Side-chain replacements in a nanobody designed against the oxoglutarate dehydrogenase inhibitor

The target was the oxoglutarate dehydrogenase inhibitor from Actinomycetes: MSDNTGAPDVQVETTSVFRADLLKEMESGAGAATASGSDVTPPAGAGMLVVKRGPNAGARFLLDRPTTTAGRHPESDIFLDDVTVSRRHAEFRRQDGSFEVVDVGSLNGTYVNREPRNSEVLSSGDEVQIGKFRLVFIEGPRA

The starting nanobody, numbered sequentially along its chain, was: DVQLQASGGGSVQAGGSLRLSCVASQNISDFFLMGWYRQVPGSQRERVALILLGLTHYAGSVEGRFTISRDNAKNSIYLQMNNLKPEDSAVYYCRAEDDDYYWGQGTQVTVSS

Structure prediction before any mutation:
Amino acid sequence: MSDNTGAPDVQVETTSVFRADLLKEMESGAGAATASGSDVTPPAGAGMLVVKRGPNAGARFLLDRPTTTAGRHPESDIFLDDVTVSRRHAEFRRQDGSFEVVDVGSLNGTYVNREPRNSEVLSSGDEVQIGKFRLVFIEGPRA
Amino acid sequence: DVQLQASGGGSVQAGGSLRLSCVASQNISDFFLMGWYRQVPGSQRERVALILLGLTHYAGSVEGRFTISRDNAKNSIYLQMNNLKPEDSAVYYCRAEDDDYYWGQGTQVTVSS
């Protein structure tokens, strides 16, 4: 649990209920929505990051804690296994219904909508780049 | 070369409804993100509703009143706008995203009190 060396299913289980079960439910719901119905919103008071491109495209990380770490370190809450990502790269912080990304001393920086930021409050649809990973933020309704 | 054509705007009394449509020139399943934005003159465009791989998001000011939906067979997304208020008056734009960003032409929505 403290070490998840390249085991994506362990990370998914650690990060959120959205990992395996909810991703399948959302993909099924998305398929149903594309064929017959409506899509789903993230849980109230929570946010999500969705990997836009690459080997992990479509992977989803729930932001339901006050702080969620992102980095190449195996104990990161969001484990981004690539040399362009610092071991401790960024944190996603939730406060009073807002979400903020904070760069915590990364080598390559953290970008929001293609601009380098030390920190930035996120809005749904914002793209966060950490190394070569591009993640899109989306939030549920306010709690 | 991606084209988005928004339609369905118009004038309506407060409390009324409108349904916006946005037709894409290619399969909408190819887009990572689609959504509706709106702009009042002198302001930046604001996010109204998004669809991201089966996840939806709504601006707080429209939650419970607006519903975004999609129909892949028609390469379209929709915005059902109910219980419209004068503050919903704006030009509404659809947007799609893959590696690049694409905007539709706006459609004017005017809500009179």
């Amino acid at each position: 649990m403290s070490d998840n060396t390249g085991a994506p299913d362990v990370q998914v289980e650690t990060t959120s209920v959205f990992r395996a079960d909810l991703l399948k439910e959302m993909e099924s719901g998305a398929g149903a929505a594309t064929a017959s119905g409506s899509d789903v919103t993230p849980p109230a008071g929570a946010g999500m990051l969705v990997v836009k491109r690459g080997p992990n495209a479509g992977a989803r990380f729930l932001l339901d804690r006050p702080t969620t770490t992102a980095g190449r370190h195996p104990e990161s809450d969001i484990f981004l296994d690539d040399v362009t990502v610092s071991r401790r790269h960024a944190e996603f912080r939730r406060q009073d219904g807002s979400f903020e990304v904070v760069d915590v001393g990364s080598l390559n920086g953290t970008y929001v909508n293609r601009e380098p930021r030390n920190s930035e409050v996120l809005s749904s649809g914002d793209e966060v780049q950490i190394g070569k990973f591009r993640l899109v933020f989306i939030e549920g309704p306010r709690a | 070369d991606v084209q988005l054509q928004a339609s369905g705007g118009g004038s309506v009394q407060a409390g009324g409804s409108l349904r916006l449509s946005c037709v894409a020139s290619q399969n909408i399943s190819d887009f990572f993100l689609m959504g509706w934005y709106r702009q009042v003159p002198g302001s930046q465009r604001e996010r109204v509703a998004l669809i991201l791989l089966g996840l939806t998001h709504y601006a707080g000011s429209v939650e419970g009143r607006f519903t975004i939906s999609r129909d892949n067979a028609k390469n379209s997304i929709y915005l059902q706008m109910n219980n419209l208020k004068p503050e919903d008056s704006a030009v509404y734009y659809c947007r799609a995203e893959d590696d690049d960003y694409y905007w539709g032409q706006g459609t004017q929505v005017t809500v009179s009190s």

All structures and effects on binding were computed with a model rather than measured.

The first trial, D99R, replaced Asp99 in the binder's CDR3, which formed a salt bridge with target Arg53. The calculation strongly disfavored it, and the variant could not be placed reliably on the target. Reversing the charge probably turned an attraction into a repulsion.

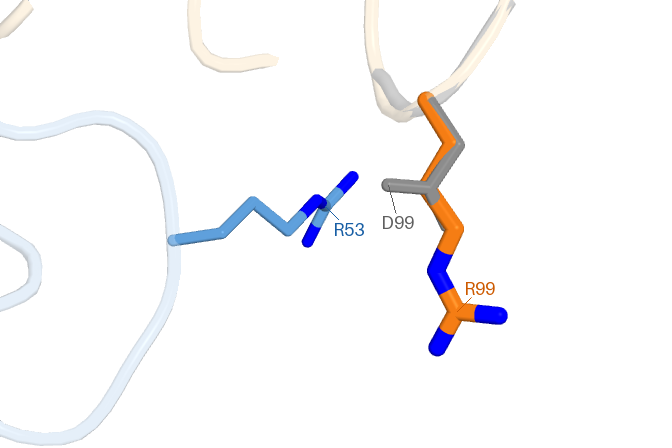
D99R is overlaid on the parent pose near target Arg53, with the old side chain gray, the new one orange and target residues blue. Dashes in these pictures mark polar contacts in a single prediction; the text counts only contacts that most of the models share.

The second trial combined L50I and T56D in CDR2. Leu50 lay against target Ser124, while Thr56 touched target Asp39 and paired its backbone with that of Val40. The pair was predicted to destabilize the complex greatly, and no dependable pose emerged. A carboxylate beside target Asp39 may have been repelled, but the replacements were not tested separately.

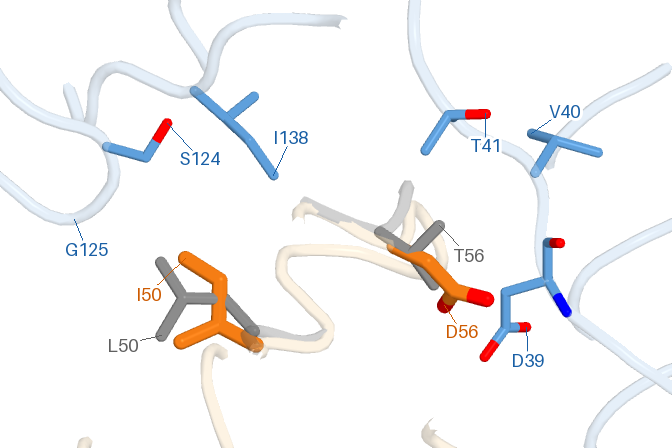
L50I and T56D are overlaid on the parent pose near target Asp39, Val40 and Ser124.

The next trial, T56K, put a positive charge where threonine had met target Asp39 and Val40. Predicted binding was about the same, and the parent sequence was kept. Lys56 still touched Asp39, but the pose shifted, losing the backbone hydrogen bond to Val40 and the salt bridge from binder Arg70 to Asp39. These losses may have offset any benefit from the charge.

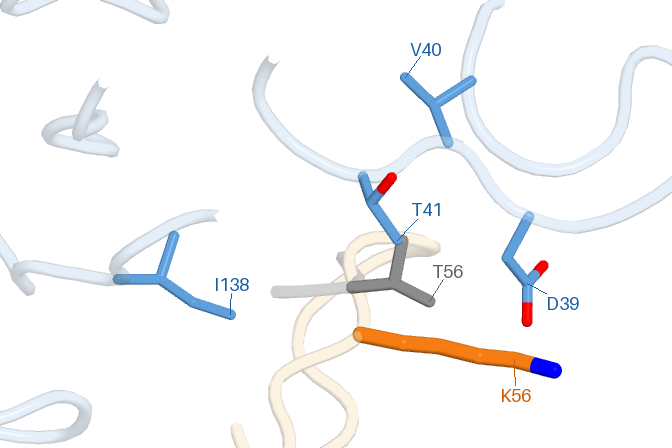
T56K is shown with target Asp39, Val40 and Thr41.

L55F altered a CDR2 leucine that nestled among target Met48, Arg60 and Ile138. This variant was much less likely to bind, by the model, and its orientation was uncertain. Although both side chains are hydrophobic, the rigid ring may have been too broad for the space.

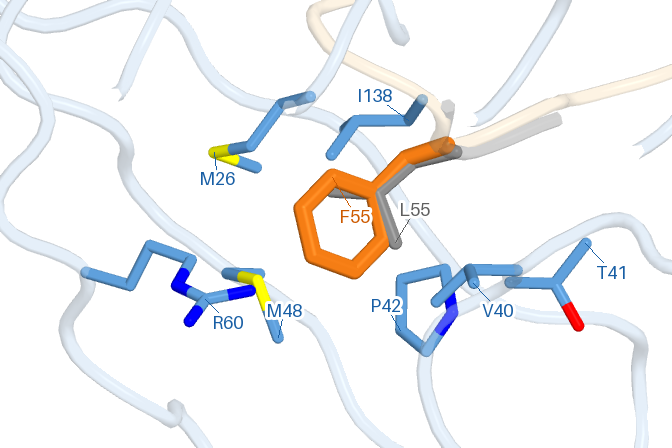
L55F is shown among target Met48, Arg60 and Ile138.

T56N returned to the threonine beside target Asp39 and Val40. The result was expected to be a far weaker binder, with no trustworthy arrangement of the chains. Asparagine suits an extended backbone less well than threonine or lysine does, which may have unsettled this stretch of CDR2.

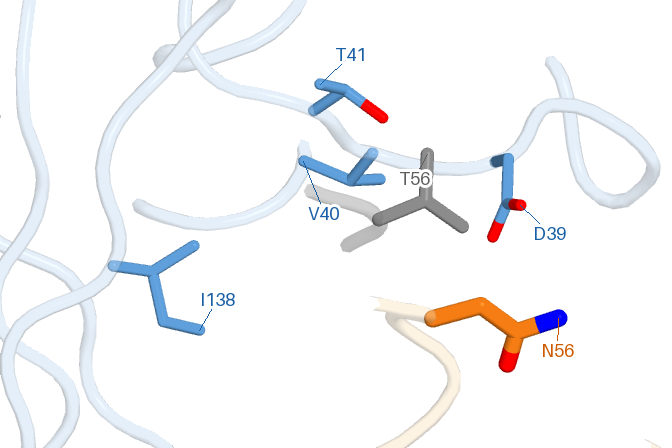
T56N appears beside target Asp39, Val40 and Thr41.

H57S shortened a CDR2 residue that rested on target Ser124 and Ile138 and hydrogen-bonded to Ser124 and the backbone of Glu139. The replacement was predicted to stabilize the complex and entered the parent sequence. Ser57 preserved the hydrogen bonds and the Ile138 contact, giving up only the packing against Ser124. Serine apparently did the same polar work with less crowding.

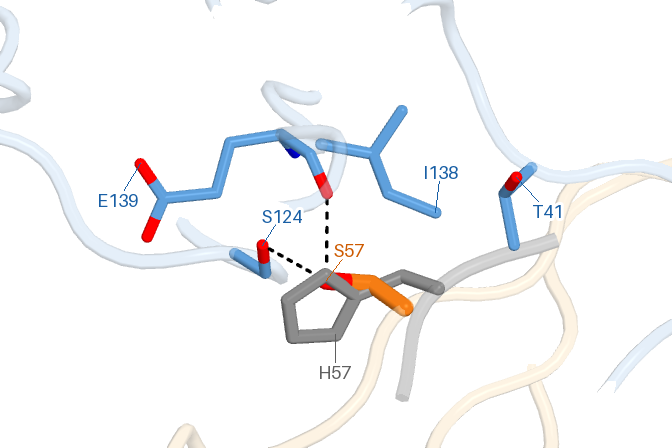
H57S is shown with target Ser124, Ile138 and Glu139.

L53N changed a CDR2 residue whose backbone hydrogen-bonded to target Arg60. The calculation was essentially indifferent, so leucine stayed. Asn53 kept that bond, which needs no particular side chain. Elsewhere, binder Asp99 gained a backbone hydrogen bond to target Arg114 and a salt bridge with Arg134. However, binder Glu97 approached the like-charged target Glu127, and binder Leu55 and Ser57 left target Ile138, so gains and losses may have cancelled.

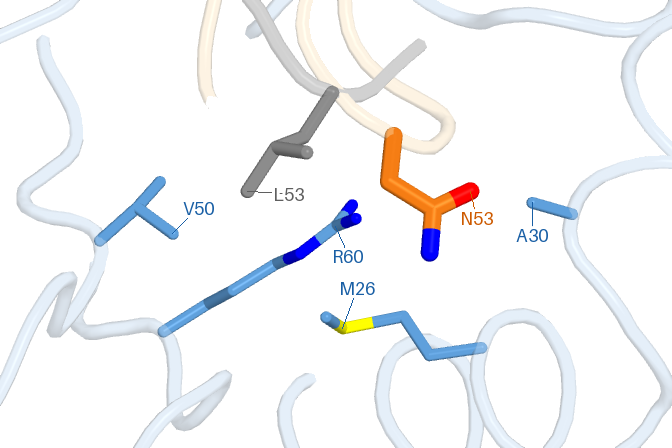
L53N is drawn near target Val50 and Arg60.

G54S added a side chain to the CDR2 glycine whose backbone paired with that of target Val40. The variant was expected to be a weaker binder and was set aside. Ser54 lost the hydrogen bond and only grazed target Ala30, Asp39 and Val40, while binder Leu55 and Ser57 parted from target Arg60 and Ile138, respectively. The close approach of the backbones probably depended on glycine's small size or flexibility.

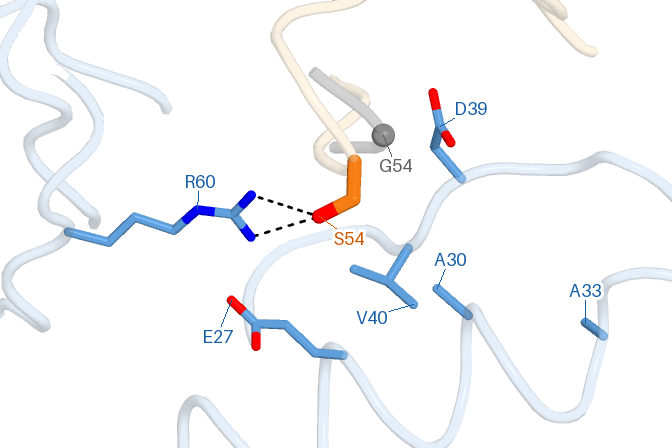
G54S is shown with target Ala30, Asp39 and Val40.

F32L and D99L were then tried together. Phe32 in CDR1 covered target Val50, Lys52 and Val136, and Asp99 paired with target Arg53. By the model, binding became far less likely, and no convincing complex formed. Either the smaller hydrophobic surface or the missing negative charge could have been responsible.

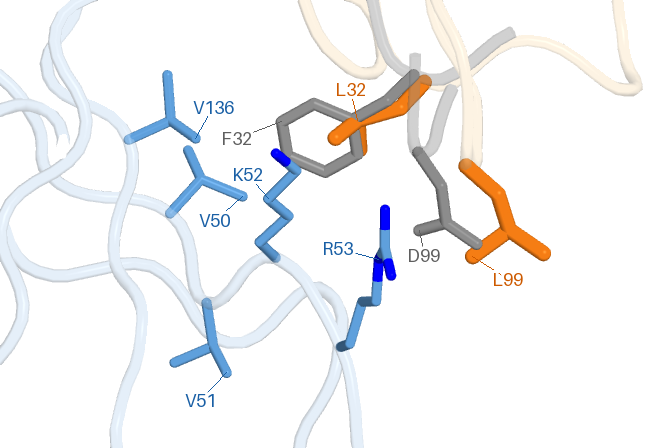
F32L and D99L appear with target Val50, Lys52, Arg53 and Val136.

T56L removed the hydroxyl from the residue that touched target Asp39 and hydrogen-bonded to the Val40 backbone. Predicted stability hardly changed, and threonine was retained. Leu56 contacted both target residues and kept the backbone pairing. Binder Asp99 gained a salt bridge with target Arg134, while binder Phe32 and Asp98 lost contacts with target Val50 and Lys52, respectively. The hydroxyl therefore seemed dispensable.

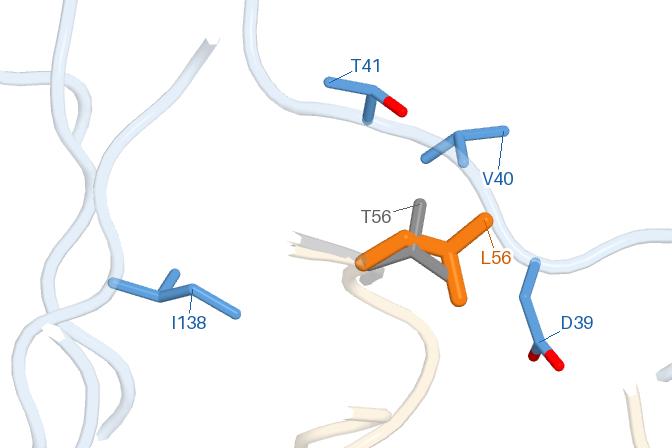
T56L is drawn beside target Asp39, Val40 and Thr41.

The following trial joined L55W with S57T. Leu55 sat against target Met48, Arg60 and Ile138, while Ser57 touched Ile138 and hydrogen-bonded to target Ser124 and Glu139. The combination was heavily disfavored by the calculation and gave no reliable pose. Tryptophan's bulk was a plausible cause, given the result with phenylalanine, although threonine may also have contributed.

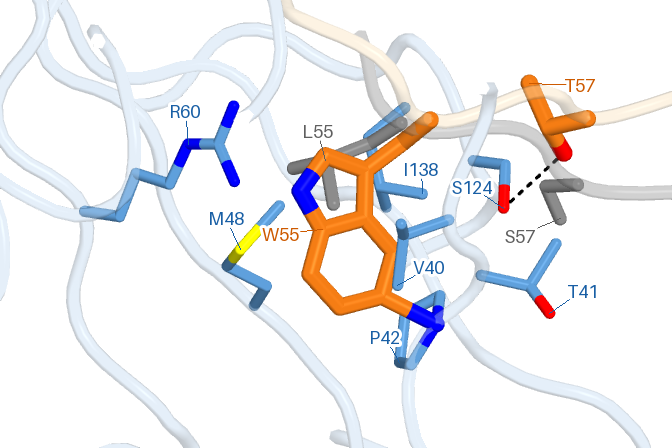
L55W and S57T are shown with target Met48, Arg60, Ser124 and Ile138.

L55M placed an unbranched chain where leucine met target Met48, Arg60 and Ile138. It was predicted to destabilize the complex and was not adopted. Met55 kept those neighbors and also reached target Val40, but binder Thr56 lost a hydrogen bond to the Val40 backbone. That loss, or the cost of ordering a flexible side chain, may have outweighed the added contact.

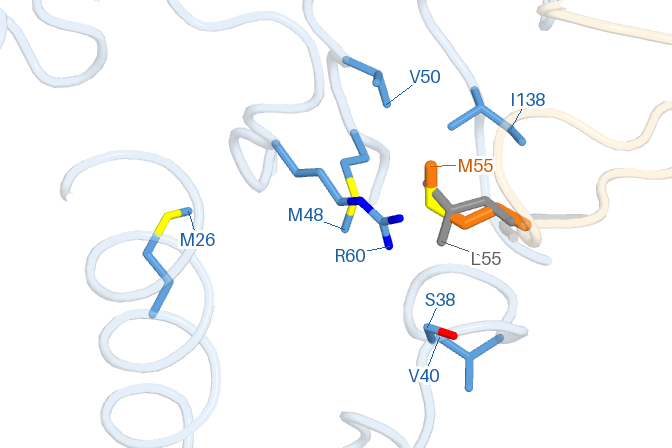
L55M appears among target Val40, Met48, Arg60 and Ile138.

L52V trimmed a CDR2 leucine that lay on target Val50 and Val136. The calculation favored this variant, which became the parent sequence. Val52 contacted target Val136 and Ile138, and binder Leu53 and Leu55 closed onto target Val50. The shorter side chain may have let CDR2 settle better on these hydrophobic strands, even though binder Phe32, Ser57 and Asp98 lost contacts with target Val50, Ile138 and Lys52, respectively.

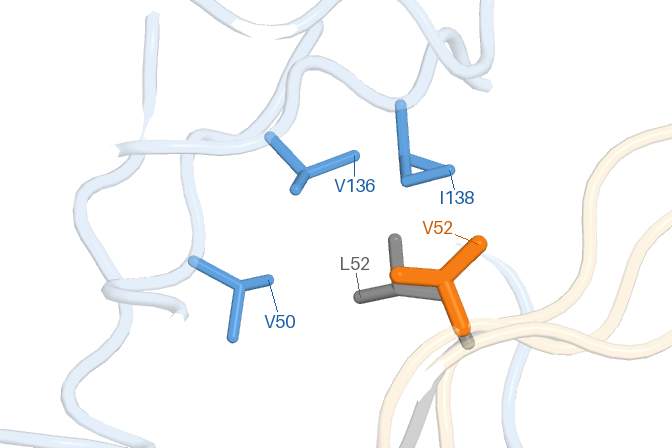
L52V is shown with target Val50, Val136 and Ile138.

S57F replaced the serine that hydrogen-bonded to target Ser124 and the Glu139 backbone. The model judged the variant less likely to bind, and serine stayed. Phe57 leaned on both residues but made neither bond. A new salt bridge from binder Arg47 to target Asp126 apparently did not compensate, suggesting that the site preferred a hydrogen-bonding group to nonpolar bulk.

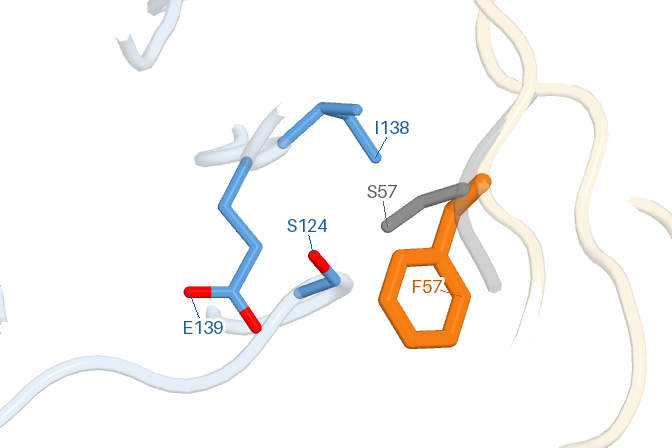
S57F is drawn with target Ser124, Ile138 and Glu139.

F32L was next paired with L50V. In the parent sequence, Phe32 touched target Lys52 and Val136, and Leu50 touched target Ser124. A much weaker binder was expected. Leu32 retained only the Lys52 contact, and binder Val50 left Ser124 and merely brushed target Ile138. Shrinking both side chains probably loosened the packing, though the share of each was unknown.

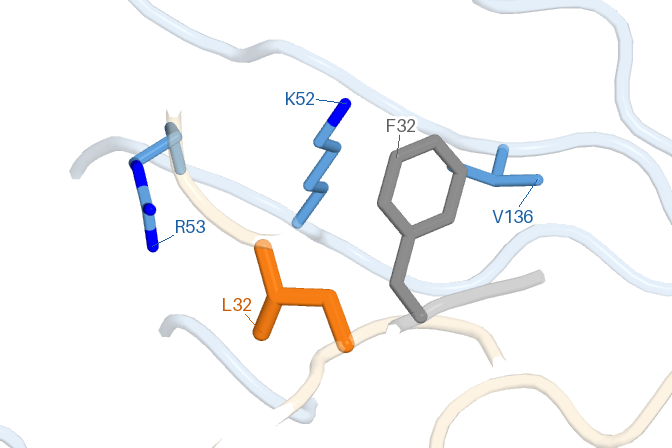
F32L is shown near target Lys52, Arg53 and Val136.

L53D and L55Q made two leucines polar. Leu53 contacted target Val50 and bonded through its backbone to Arg60, while Leu55 lay among target Val40, Met48, Val50 and Arg60. A large destabilization of the complex was predicted. Yet Asp53 kept the old contacts and added a salt bridge with Arg60, Gln55 touched target Met48, Arg60 and Ile138, and binder Glu97 gained a salt bridge with target Lys52. The contacts alone did not explain the result. One possibility is that stripping water from the new polar groups cost more than their interactions returned.

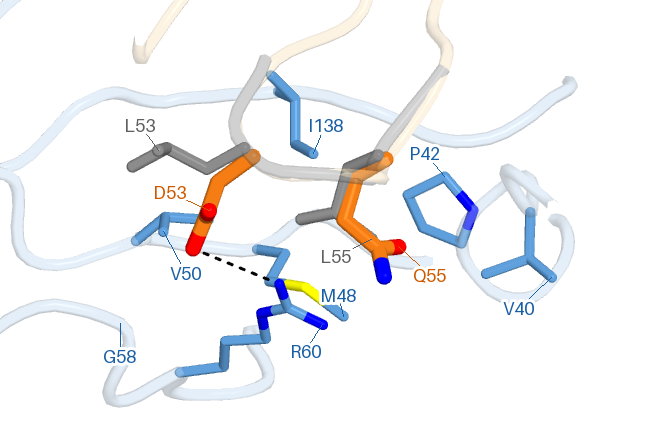
L53D and L55Q appear with target Met48, Val50, Arg60 and Ile138.

Another trial combined I28V with S57F. Ile28 in CDR1 had no persistent contact with the target, whereas Ser57 hydrogen-bonded to target Ser124 and Glu139. The calculation disfavored the pair by a wide margin. Val28 likewise made no lasting contact, and Phe57 lay against target Ser124, Ile138 and Glu139 without the hydrogen bonds. Because S57F alone had cost less in the same parent sequence, I28V seemed to add a penalty, perhaps through the shape of CDR1.

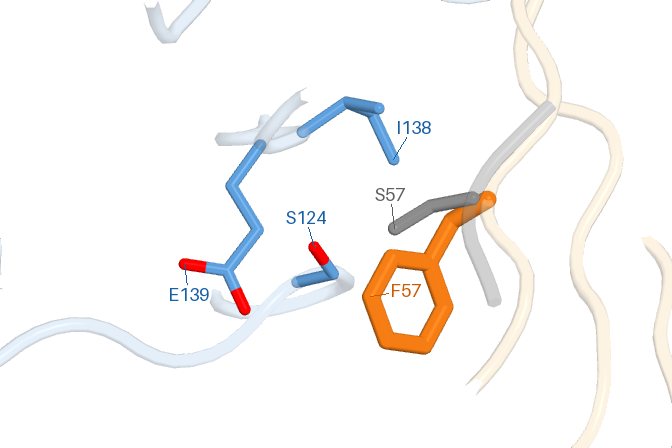
S57F is shown beside target Ser124, Ile138 and Glu139.

M34L was then tested with L53N. Met34 in CDR1 did not consistently reach the target, while Leu53 touched target Val50 and made a backbone hydrogen bond to Arg60. The variant was expected to be a stronger binder, and both replacements were kept. Leu34 stayed off the interface, and Asn53 preserved leucine's contacts. Binder Phe32, Ser57 and Asp98 regained target Val50, Ile138 and Lys52, respectively, although binder Leu55 lost Val50. A subtle repositioning of the loops may explain the gain. L53N alone had been neutral, but that was before L52V, so neither replacement could be credited separately.

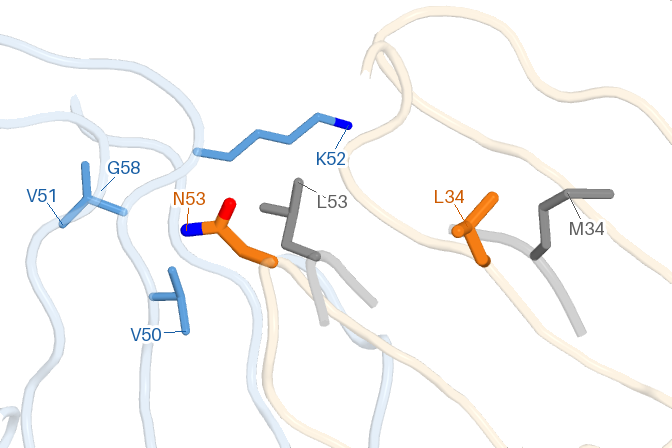
M34L and L53N are drawn with target Val50, Val51, Lys52 and Gly58.

The best design overall carried M34L, L52V, L53N and H57S. It had a confidently modelled interface and was predicted to bind far better than the starting nanobody.

Its sequence was: DVQLQASGGGSVQAGGSLRLSCVASQNISDFFLLGWYRQVPGSQRERVALIVNGLTSYAGSVEGRFTISRDNAKNSIYLQMNNLKPEDSAVYYCRAEDDDYYWGQGTQVTVSS

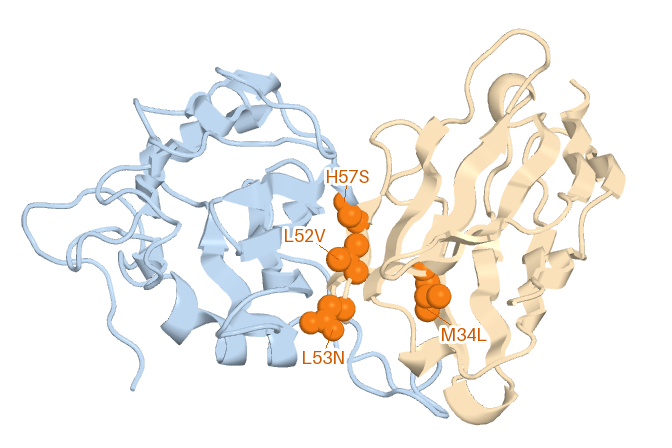
The whole final complex is shown with the target pale blue, the binder pale orange and the side chains changed by M34L, L52V, L53N and H57S as orange spheres.

For this target, the predictions favored closely fitted hydrophobic side chains over the strands bearing Met48, Val50, Val136 and Ile138. In the binder, these were phenylalanine at 32, valine at 52 and leucine at 55, with Leu50 resting nearby on target Ser124. They also favored glycine at binder position 54 for backbone pairing with target Val40, and a small hydrogen-bonding serine at 57 facing target Ser124 and Glu139. Binder position 53 accepted leucine or asparagine, and 56 accepted threonine, leucine or lysine.

Complementary charges completed the modelled interface: binder Glu97, Asp98 and Asp99 faced target Lys52, Arg53 and Arg134, and binder Arg70 faced target Asp39. The predictions argued against a positive charge at binder position 99, phenylalanine or methionine at 55, serine at 54, asparagine at 56 and phenylalanine at 57. They also disfavored shrinking 32 and 50 together, or making both 53 and 55 polar, even when new salt bridges appeared.